The target was an OB-fold nucleic acid binding domain-containing protein from Pediococcus.

Target sequence: MEKISGFITSKIKIVKYSPFLLRFEVTDKDDHKTNVIIHKNGLTFFEQANQGSAVELHGIYNERKQFVIKEFKVFNSAVMI

Starting nanobody, numbered sequentially along the chain: QVKLEESGGGLVQAGGSLRLSCAASGSISDIDFVGWFRQAPGKEREFVADIYWDDSDTYYADSVKGRFTIYRDNYKNTVYLQMNSLKPEDTAVYYCNAENWETQENYWGQGTQVTVSS

Predicted complex (target, then binder):
Amino acid sequence: MEKISGFITSKIKIVKYSPFLLRFEVTDKDDHKTNVIIHKNGLTFFEQANQGSAVELHGIYNERKQFVIKEFKVFNSAVMI
Amino acid sequence: QVKLEESGGGLVQAGGSLRLSCAASGSISDIDFVGWFRQAPGKEREFVADIYWDDSDTYYADSVKGRFTIYRDNYKNTVYLQMNSLKPEDTAVYYCNAENWETQENYWGQGTQVTVSS
Repeated sequence: MEKISGFITSKIKIVKYSPFLLRFEVTDKDDHKTNVIIHKNGLTFFEQANQGSAVELHGIYNERKQFVIKEFKVFNSAVMI
Repeated sequence: QVKLEESGGGLVQAGGSLRLSCAASGSISDIDFVGWFRQAPGKEREFVADIYWDDSDTYYADSVKGRFTIYRDNYKNTVYLQMNSLKPEDTAVYYCNAENWETQENYWGQGTQVTVSS
């Protein structure tokens, strides 16, 4: 299981409603951009996260080089110090 | 199983346009995402763009945003990559890829060469 940390730098797109599937972009401190998807616990993620949110993500890369989230922490909005 | 056939590659001058096609056949109801990757000689394969099969949700690599458009023709089970404002650095073999998100199965086409001359 790999870890990435960064900020959500795109809209969080709802790709599918049943089962709930989200897709978005995360940019890390080195400006590396990662296409990220979440299907397990996606509703919980969607309720917590917005564009600009800081995140710590645990998951695996698939063959499309998308990061498939298994576990997440969403930090409160970018306005928090 | 899913079979993918790419077409539309060729030689074009810088600033020109090409449209790539990826025709899907077989168990196409199992496809969630279809996308394009490219690989230049001596470089790693890189993501270009993808589309969610049923909902037209799209995602682009930064290097192609605003120049490339991915879209689907529901009547032909075909995904297109419209490539505009082509640059020599877009020269690569372009591969179509399909993924079933439930099984994590990936399917790949044979590739089509795109060459952009200056």

Nothing here was measured at the bench: the structures and all effects on binding are a model's predictions.

The first variant carried F33Y in CDR1, where the phenylalanine lay against target V15, L21 and R23. It ranked worse than the starting design, which remained the parent. The model could not place it with confidence, so one can only infer that this partly nonpolar site had no room or partner for an added hydroxyl.

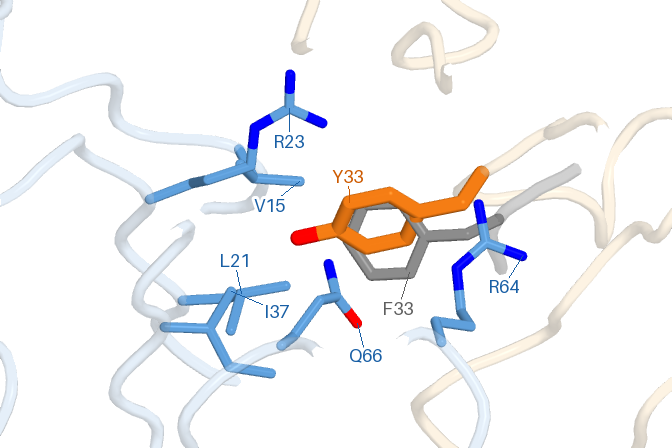
F33Y, with the old side chain in gray, the new one in orange, and target residues including V15, L21 and R23 in blue. Only one of the repeated predictions is pictured each time, with dashes for its possible hydrogen bonds; only those that persist from model to model count as bonds in the text.

Y52S shortened a CDR2 residue whose ring rested on target V15 and K16. Predicted binding improved, and this variant became the parent. Serine kept only the V15 contact, while binder D55 also reached V15, binder E102 met target P19, and binder N106 hydrogen-bonded to target E63. Removing the ring may have let the loops settle differently, although binder D50 lost a hydrogen bond to target Q66.

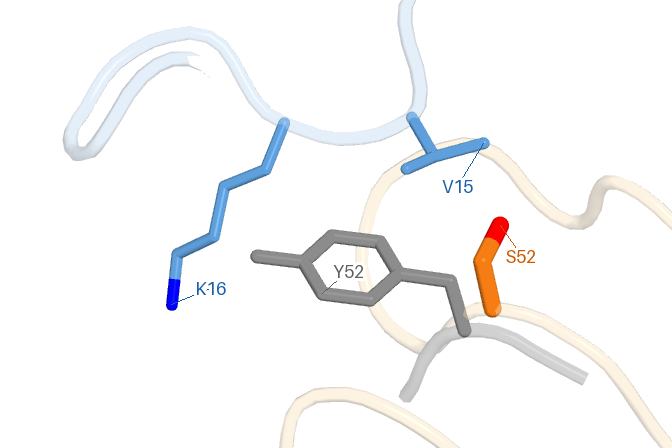
Y52S beside target V15 and K16.

T58V exchanged a hydroxyl for a methyl group at a CDR2 position that only grazed target R23. Predicted binding was essentially unchanged, and the parent was kept. Valine was just as peripheral, and a salt bridge gained between binder K65 and target E25 brought no evident benefit.

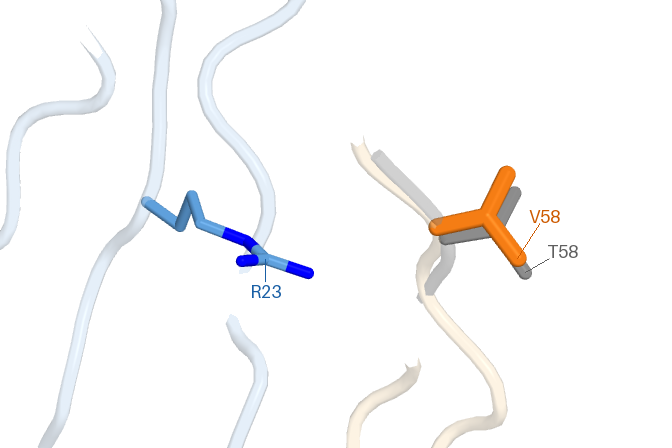
T58V beside target R23.

The next variant combined S52D with E99Q and N100D in CDR3. S52 touched target V15, E99 made a salt bridge to target R64 and a hydrogen bond to target N62, and N100 had no consistent partner. The combination ranked far worse and was dropped. No reliable complex emerged. Removing the charge that paired with R64 was a plausible cause, but so was putting a carboxylate beside nonpolar V15.

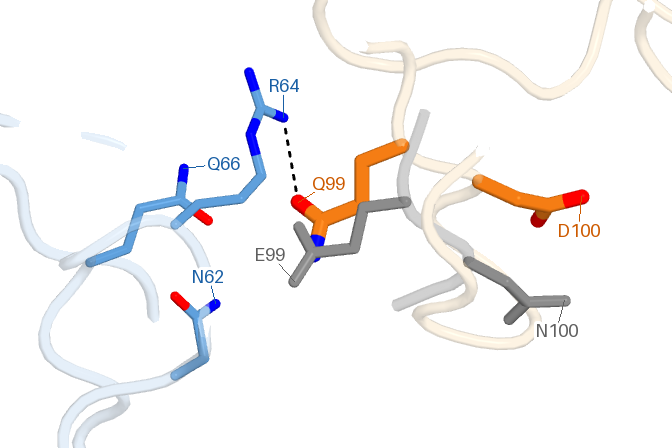
E99Q and N100D with target N62, R64 and Q66.

E99D and W101V shrank two CDR3 side chains: the glutamate that engaged target N62 and R64, and a tryptophan lying on target L21, I37 and V68. The pair improved predicted binding, and both swaps were carried forward. D99 gave up N62 but held the R64 salt bridge, and V101 touched target L21, I37 and H39. Nearby, binder D32 reached L21 and binder E102 moved from target P19 to H39. A shorter acid and a smaller hydrophobic group apparently sufficed, though neither swap could be credited alone.

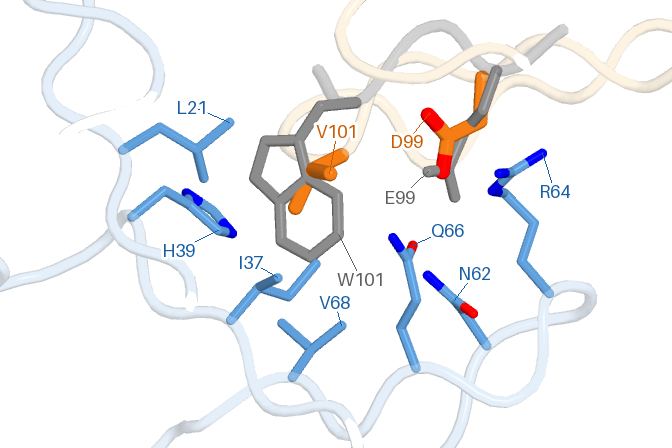
W101V and E99D with target residues including L21, I37, H39 and R64.

N97G removed a side chain at the base of CDR3, where asparagine pressed against target R64 and hydrogen-bonded to it. This variant ranked better and took over as parent. Glycine hardly reached R64, and two other contacts went: binder D50 with R64 and binder F33 with target L21. In exchange, binder F47, D50 and D62 gained contacts with target K65, N35 and K33, respectively. The extra space or backbone freedom probably allowed a better overall fit, worth more than the local hydrogen bonds.

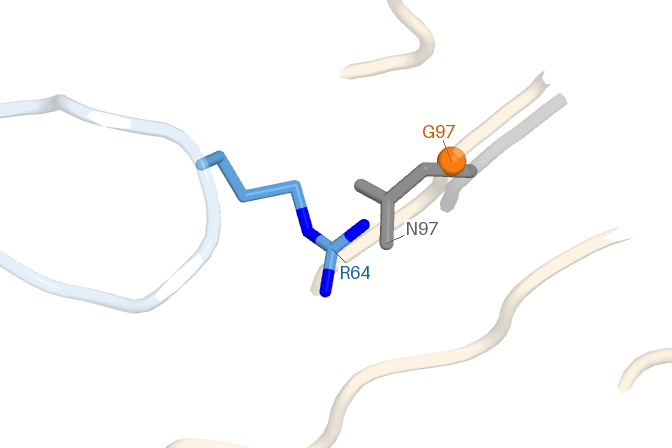
N97G beside target R64.

D32E, Y59P and G97S came together. In CDR1, D32 paired with target K16 and touched L21. In CDR2, Y59 lay across target R23, E25 and N35 and hydrogen-bonded to E25, while G97 sat just within reach of target R64. Predicted binding was greatly reduced, so the parent stood. The model found no dependable arrangement. Proline was a natural suspect, since it removes both the ring and a backbone hydrogen-bond donor, but the other swaps may have contributed.

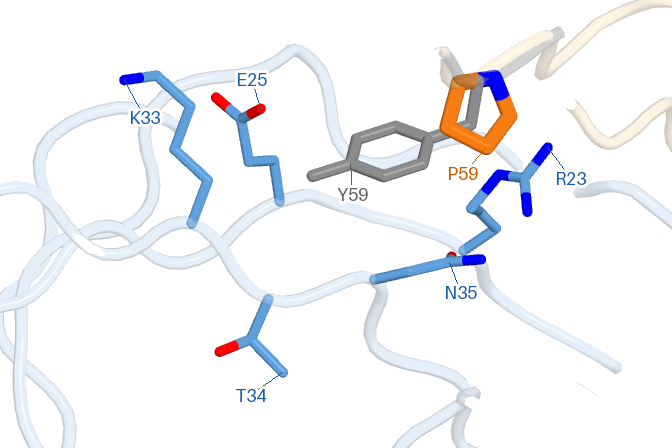
Y59P, with the variant overlaid on the earlier design's pose, near target R23, E25 and N35.

Another variant joined Y59W, at that same tyrosine, to I31E in CDR1 and D54R in CDR2. I31 and D54 both skimmed target K16, and D54 also skimmed V15. It ranked far worse and was set aside. W59 touched target T34 and N35 but not R23 or E25, E31 had no stable contact, and R54 lay against K16. Binder D50 also lost N35, and binder D55 and D57 lost V15. Giving up the tyrosine's hydrogen bond and bringing two positive charges together could each have hurt.

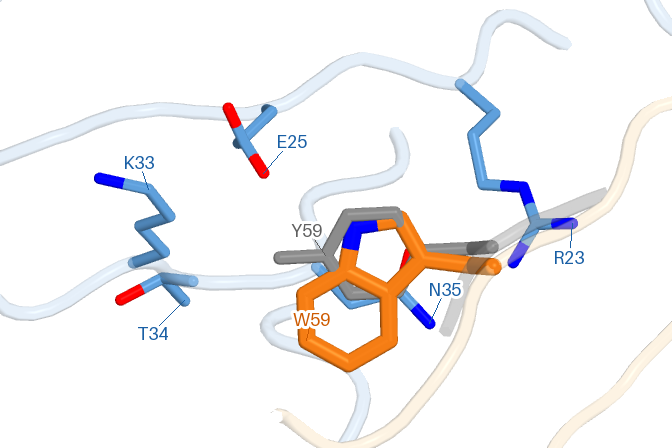
Y59W with target R23, E25, K33, T34 and N35.

D57N, Y59S and Y107G followed. D57 in CDR2 touched target K13 and V15 and held R23 through a salt bridge and a backbone hydrogen bond. Y59 covered target R23, E25 and N35, and Y107 in CDR3 made a backbone hydrogen bond to target R64. The result was a large reduction in predicted binding, and none was kept. With no trustworthy structure, the cause stayed uncertain, though R23 stood to lose an acidic partner and an aromatic neighbor at once.

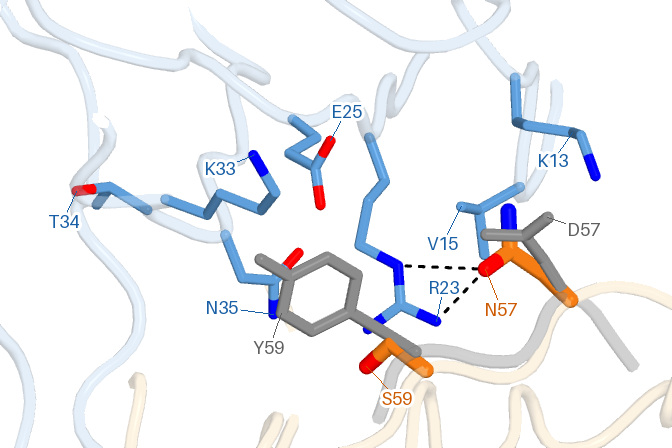
D57N and Y59S with target residues including K13, R23, E25 and N35.

D55F and D57H replaced two CDR2 acids. Both touched target V15, with D55 salt-bridged to target K13 and D57 to target R23. The variant ranked about level with the parent, which stayed. F55 lay on target V15 and Y17, while H57 touched K13 and hydrogen-bonded to the backbone of target I14. These contacts may have offset the loss of both salt bridges and of a few contacts elsewhere.

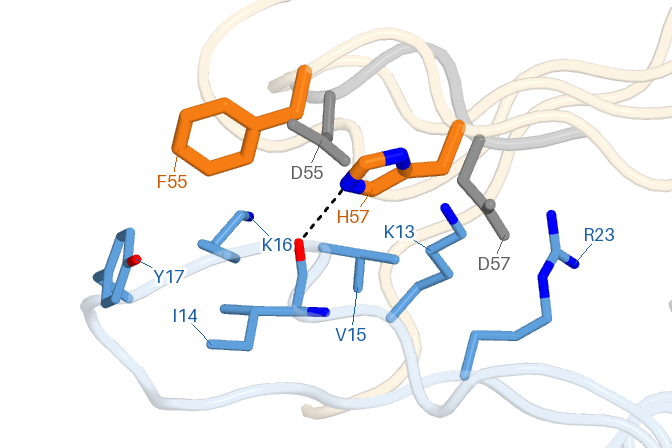
D57H and D55F with target residues including K13, I14, V15, Y17 and R23.

D32A, D54N and Y59Q altered the acid paired with target K16, a second acid at the fringe of K16, and the tyrosine over target R23, E25 and N35. Predicted binding was sharply reduced, and the variant was discarded. Its placement was too uncertain to read contacts from. Glutamine can hydrogen-bond but lacks a broad ring, and shedding two acids may also have lessened attraction to this basic surface.

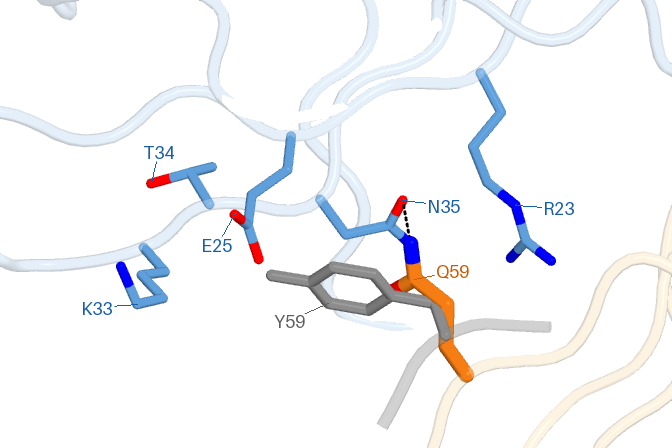
Y59Q near target R23, E25 and N35.

D32V, T58A and V101Q changed one residue in each CDR. D32 contacted target K16 and L21, T58 brushed target R23, and V101 sat among target L21, I37, H39 and V68. Together they ranked better, and all three passed into the parent. V32 kept L21, A58 remained marginal, and Q101 lay against target P19 instead. Binder D54 now supplied the K16 salt bridge, and binder F33 and F37 gained target Q66 and K65, respectively. Valine may have suited the leucine while another acid took over the lysine, but the individual effects were not separated.

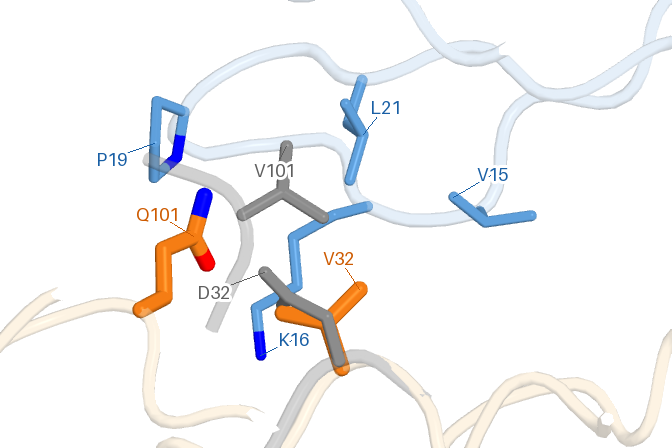
V101Q and D32V, with the earlier binder overlaid on the variant's pose, beside target V15, K16, P19 and L21.

F33Y was then combined with S52Q and D55N. By now F33 touched target V15, R23, I37 and Q66, S52 touched V15, and D55 made only glancing contact with target K13, I14 and V15. This variant ranked far worse and went no further. It gave no convincing pose. F33Y had already been unfavorable alone, and glutamine may have crowded a position where serine had outranked tyrosine.

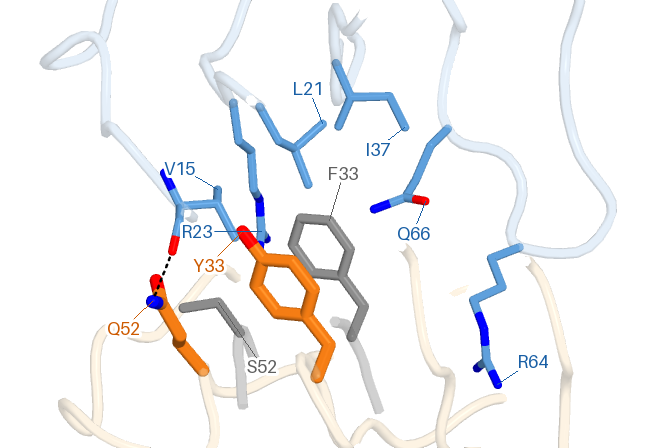
F33Y and S52Q with target residues including V15, R23, I37 and Q66.

Y59V and A98L replaced the ring spanning target R23, E25 and N35 and enlarged a CDR3 alanine at the edge of target R64. Predicted binding was much reduced, leaving the parent in place. The model did not settle on a complex. Valine probably could not cover the tyrosine's surface, though leucine might also have disturbed the base of CDR3.

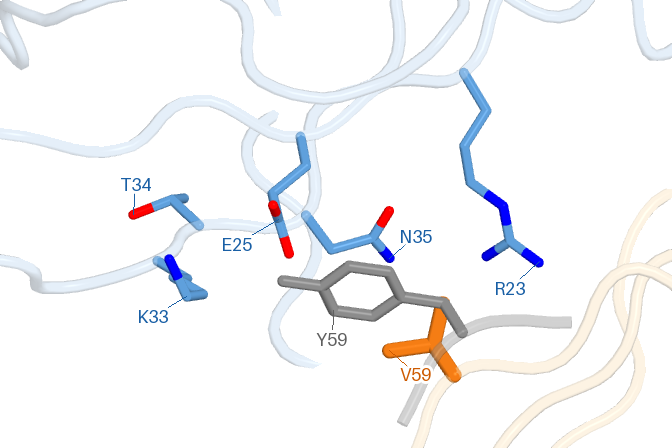
Y59V near target R23, E25 and N35.

I31L changed a residue that scarcely met target K16, and D57I replaced the acid that touched target K13 and paired with R23. The pair ranked far worse and was not retained. L31 stayed peripheral. I57 kept K13 and the backbone hydrogen bond to R23 but lost the salt bridge, and binder S52 came off target V15. Lost charge was probably only part of the explanation, since D57H had been tolerated alongside D55F. That variant had gained new contacts, whereas this one gained none.

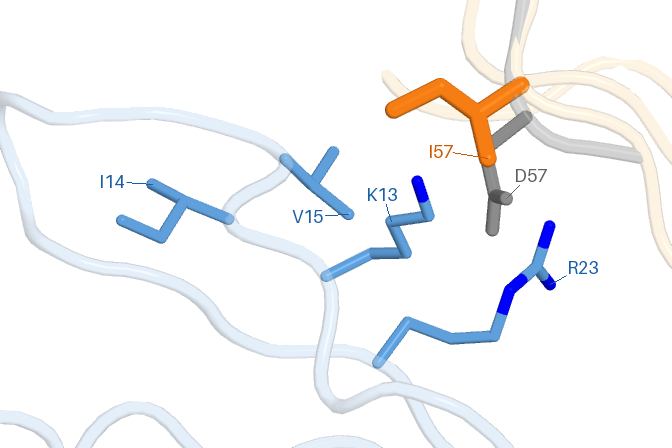
D57I with target K13, I14, V15 and R23.

D55G, D99F and N106Q were tried together. D55 lay loosely by target K13, I14 and V15, D99 formed its salt bridge with target R64, and N106 in CDR3 hydrogen-bonded to target E63 and R64. Predicted binding was heavily reduced, and the parent was kept. G55 had no lasting contact, F99 touched R64 without pairing its charge, and Q106 bonded only to E63. Binder F37, D50 and S52 also lost contacts. Stripping polar partners from R64 was a likely contributor.

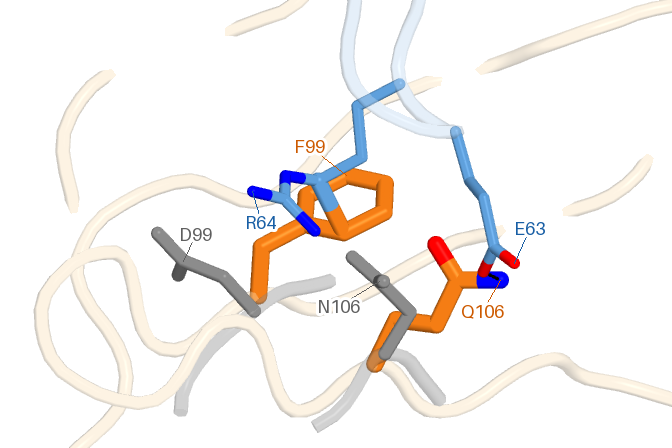
N106Q and D99F beside target E63 and R64.

D99A, on its own, removed the carboxylate that paired with target R64. It ranked far worse, so D99 stayed. The model could no longer position the nanobody reliably. This single swap suggested that the salt bridge mattered, in agreement with the variants containing Q99 or F99, which also lacked the charge.

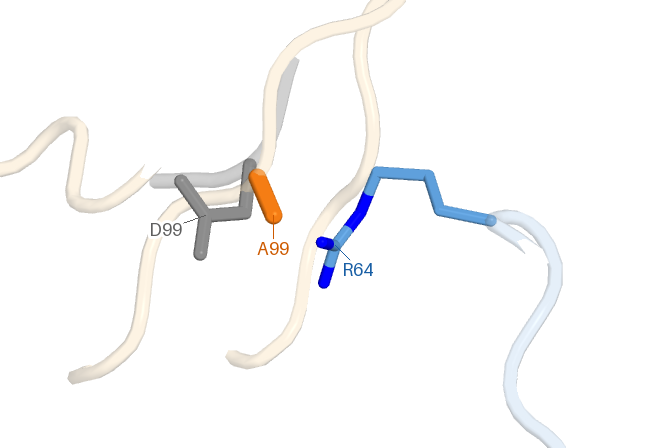
D99A, with the variant overlaid on the earlier design's pose, beside target R64.

The best design overall carried D32V, Y52S, T58A, N97G, E99D and W101Q, the last by way of valine. It ranked far better than the start, and its interface was predicted with confidence.

Final sequence: QVKLEESGGGLVQAGGSLRLSCAASGSISDIVFVGWFRQAPGKEREFVADISWDDSDAYYADSVKGRFTIYRDNYKNTVYLQMNSLKPEDTAVYYCGADNQETQENYWGQGTQVTVSS

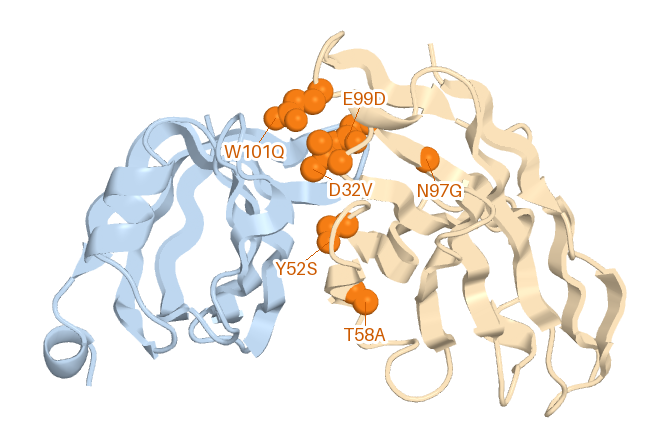
The whole final complex, with the target in pale blue, the binder in pale orange, and side chains that differ from the start as orange spheres.

Against this target, the predictions favor a binder that meets the exposed basic residues with acids. The clearest case is an acid at binder position 99 facing target R64, which binder F37, N106 and W108 also surround. Binder D50 and D57 pair with target R23, D54 with target K16, and D62 with target K33. Among these charges, the predictions favor phenylalanine at binder position 33, against target V15, R23 and I37, and tyrosine at 59, across target R23, E25 and N35. Every replacement of Y59 ranked far worse, though always in company with other swaps.

Small residues are preferred at binder positions 52 and 97, namely serine and glycine. Valine at 32 suits target L21, position 101 does not need a large aromatic group, and 58 is tolerant. The changes to avoid are neutralizing position 99, adding a hydroxyl to F33 and, less certainly, replacing Y59, restoring bulk at 52 or 97, or removing the D57 charge without compensating contacts.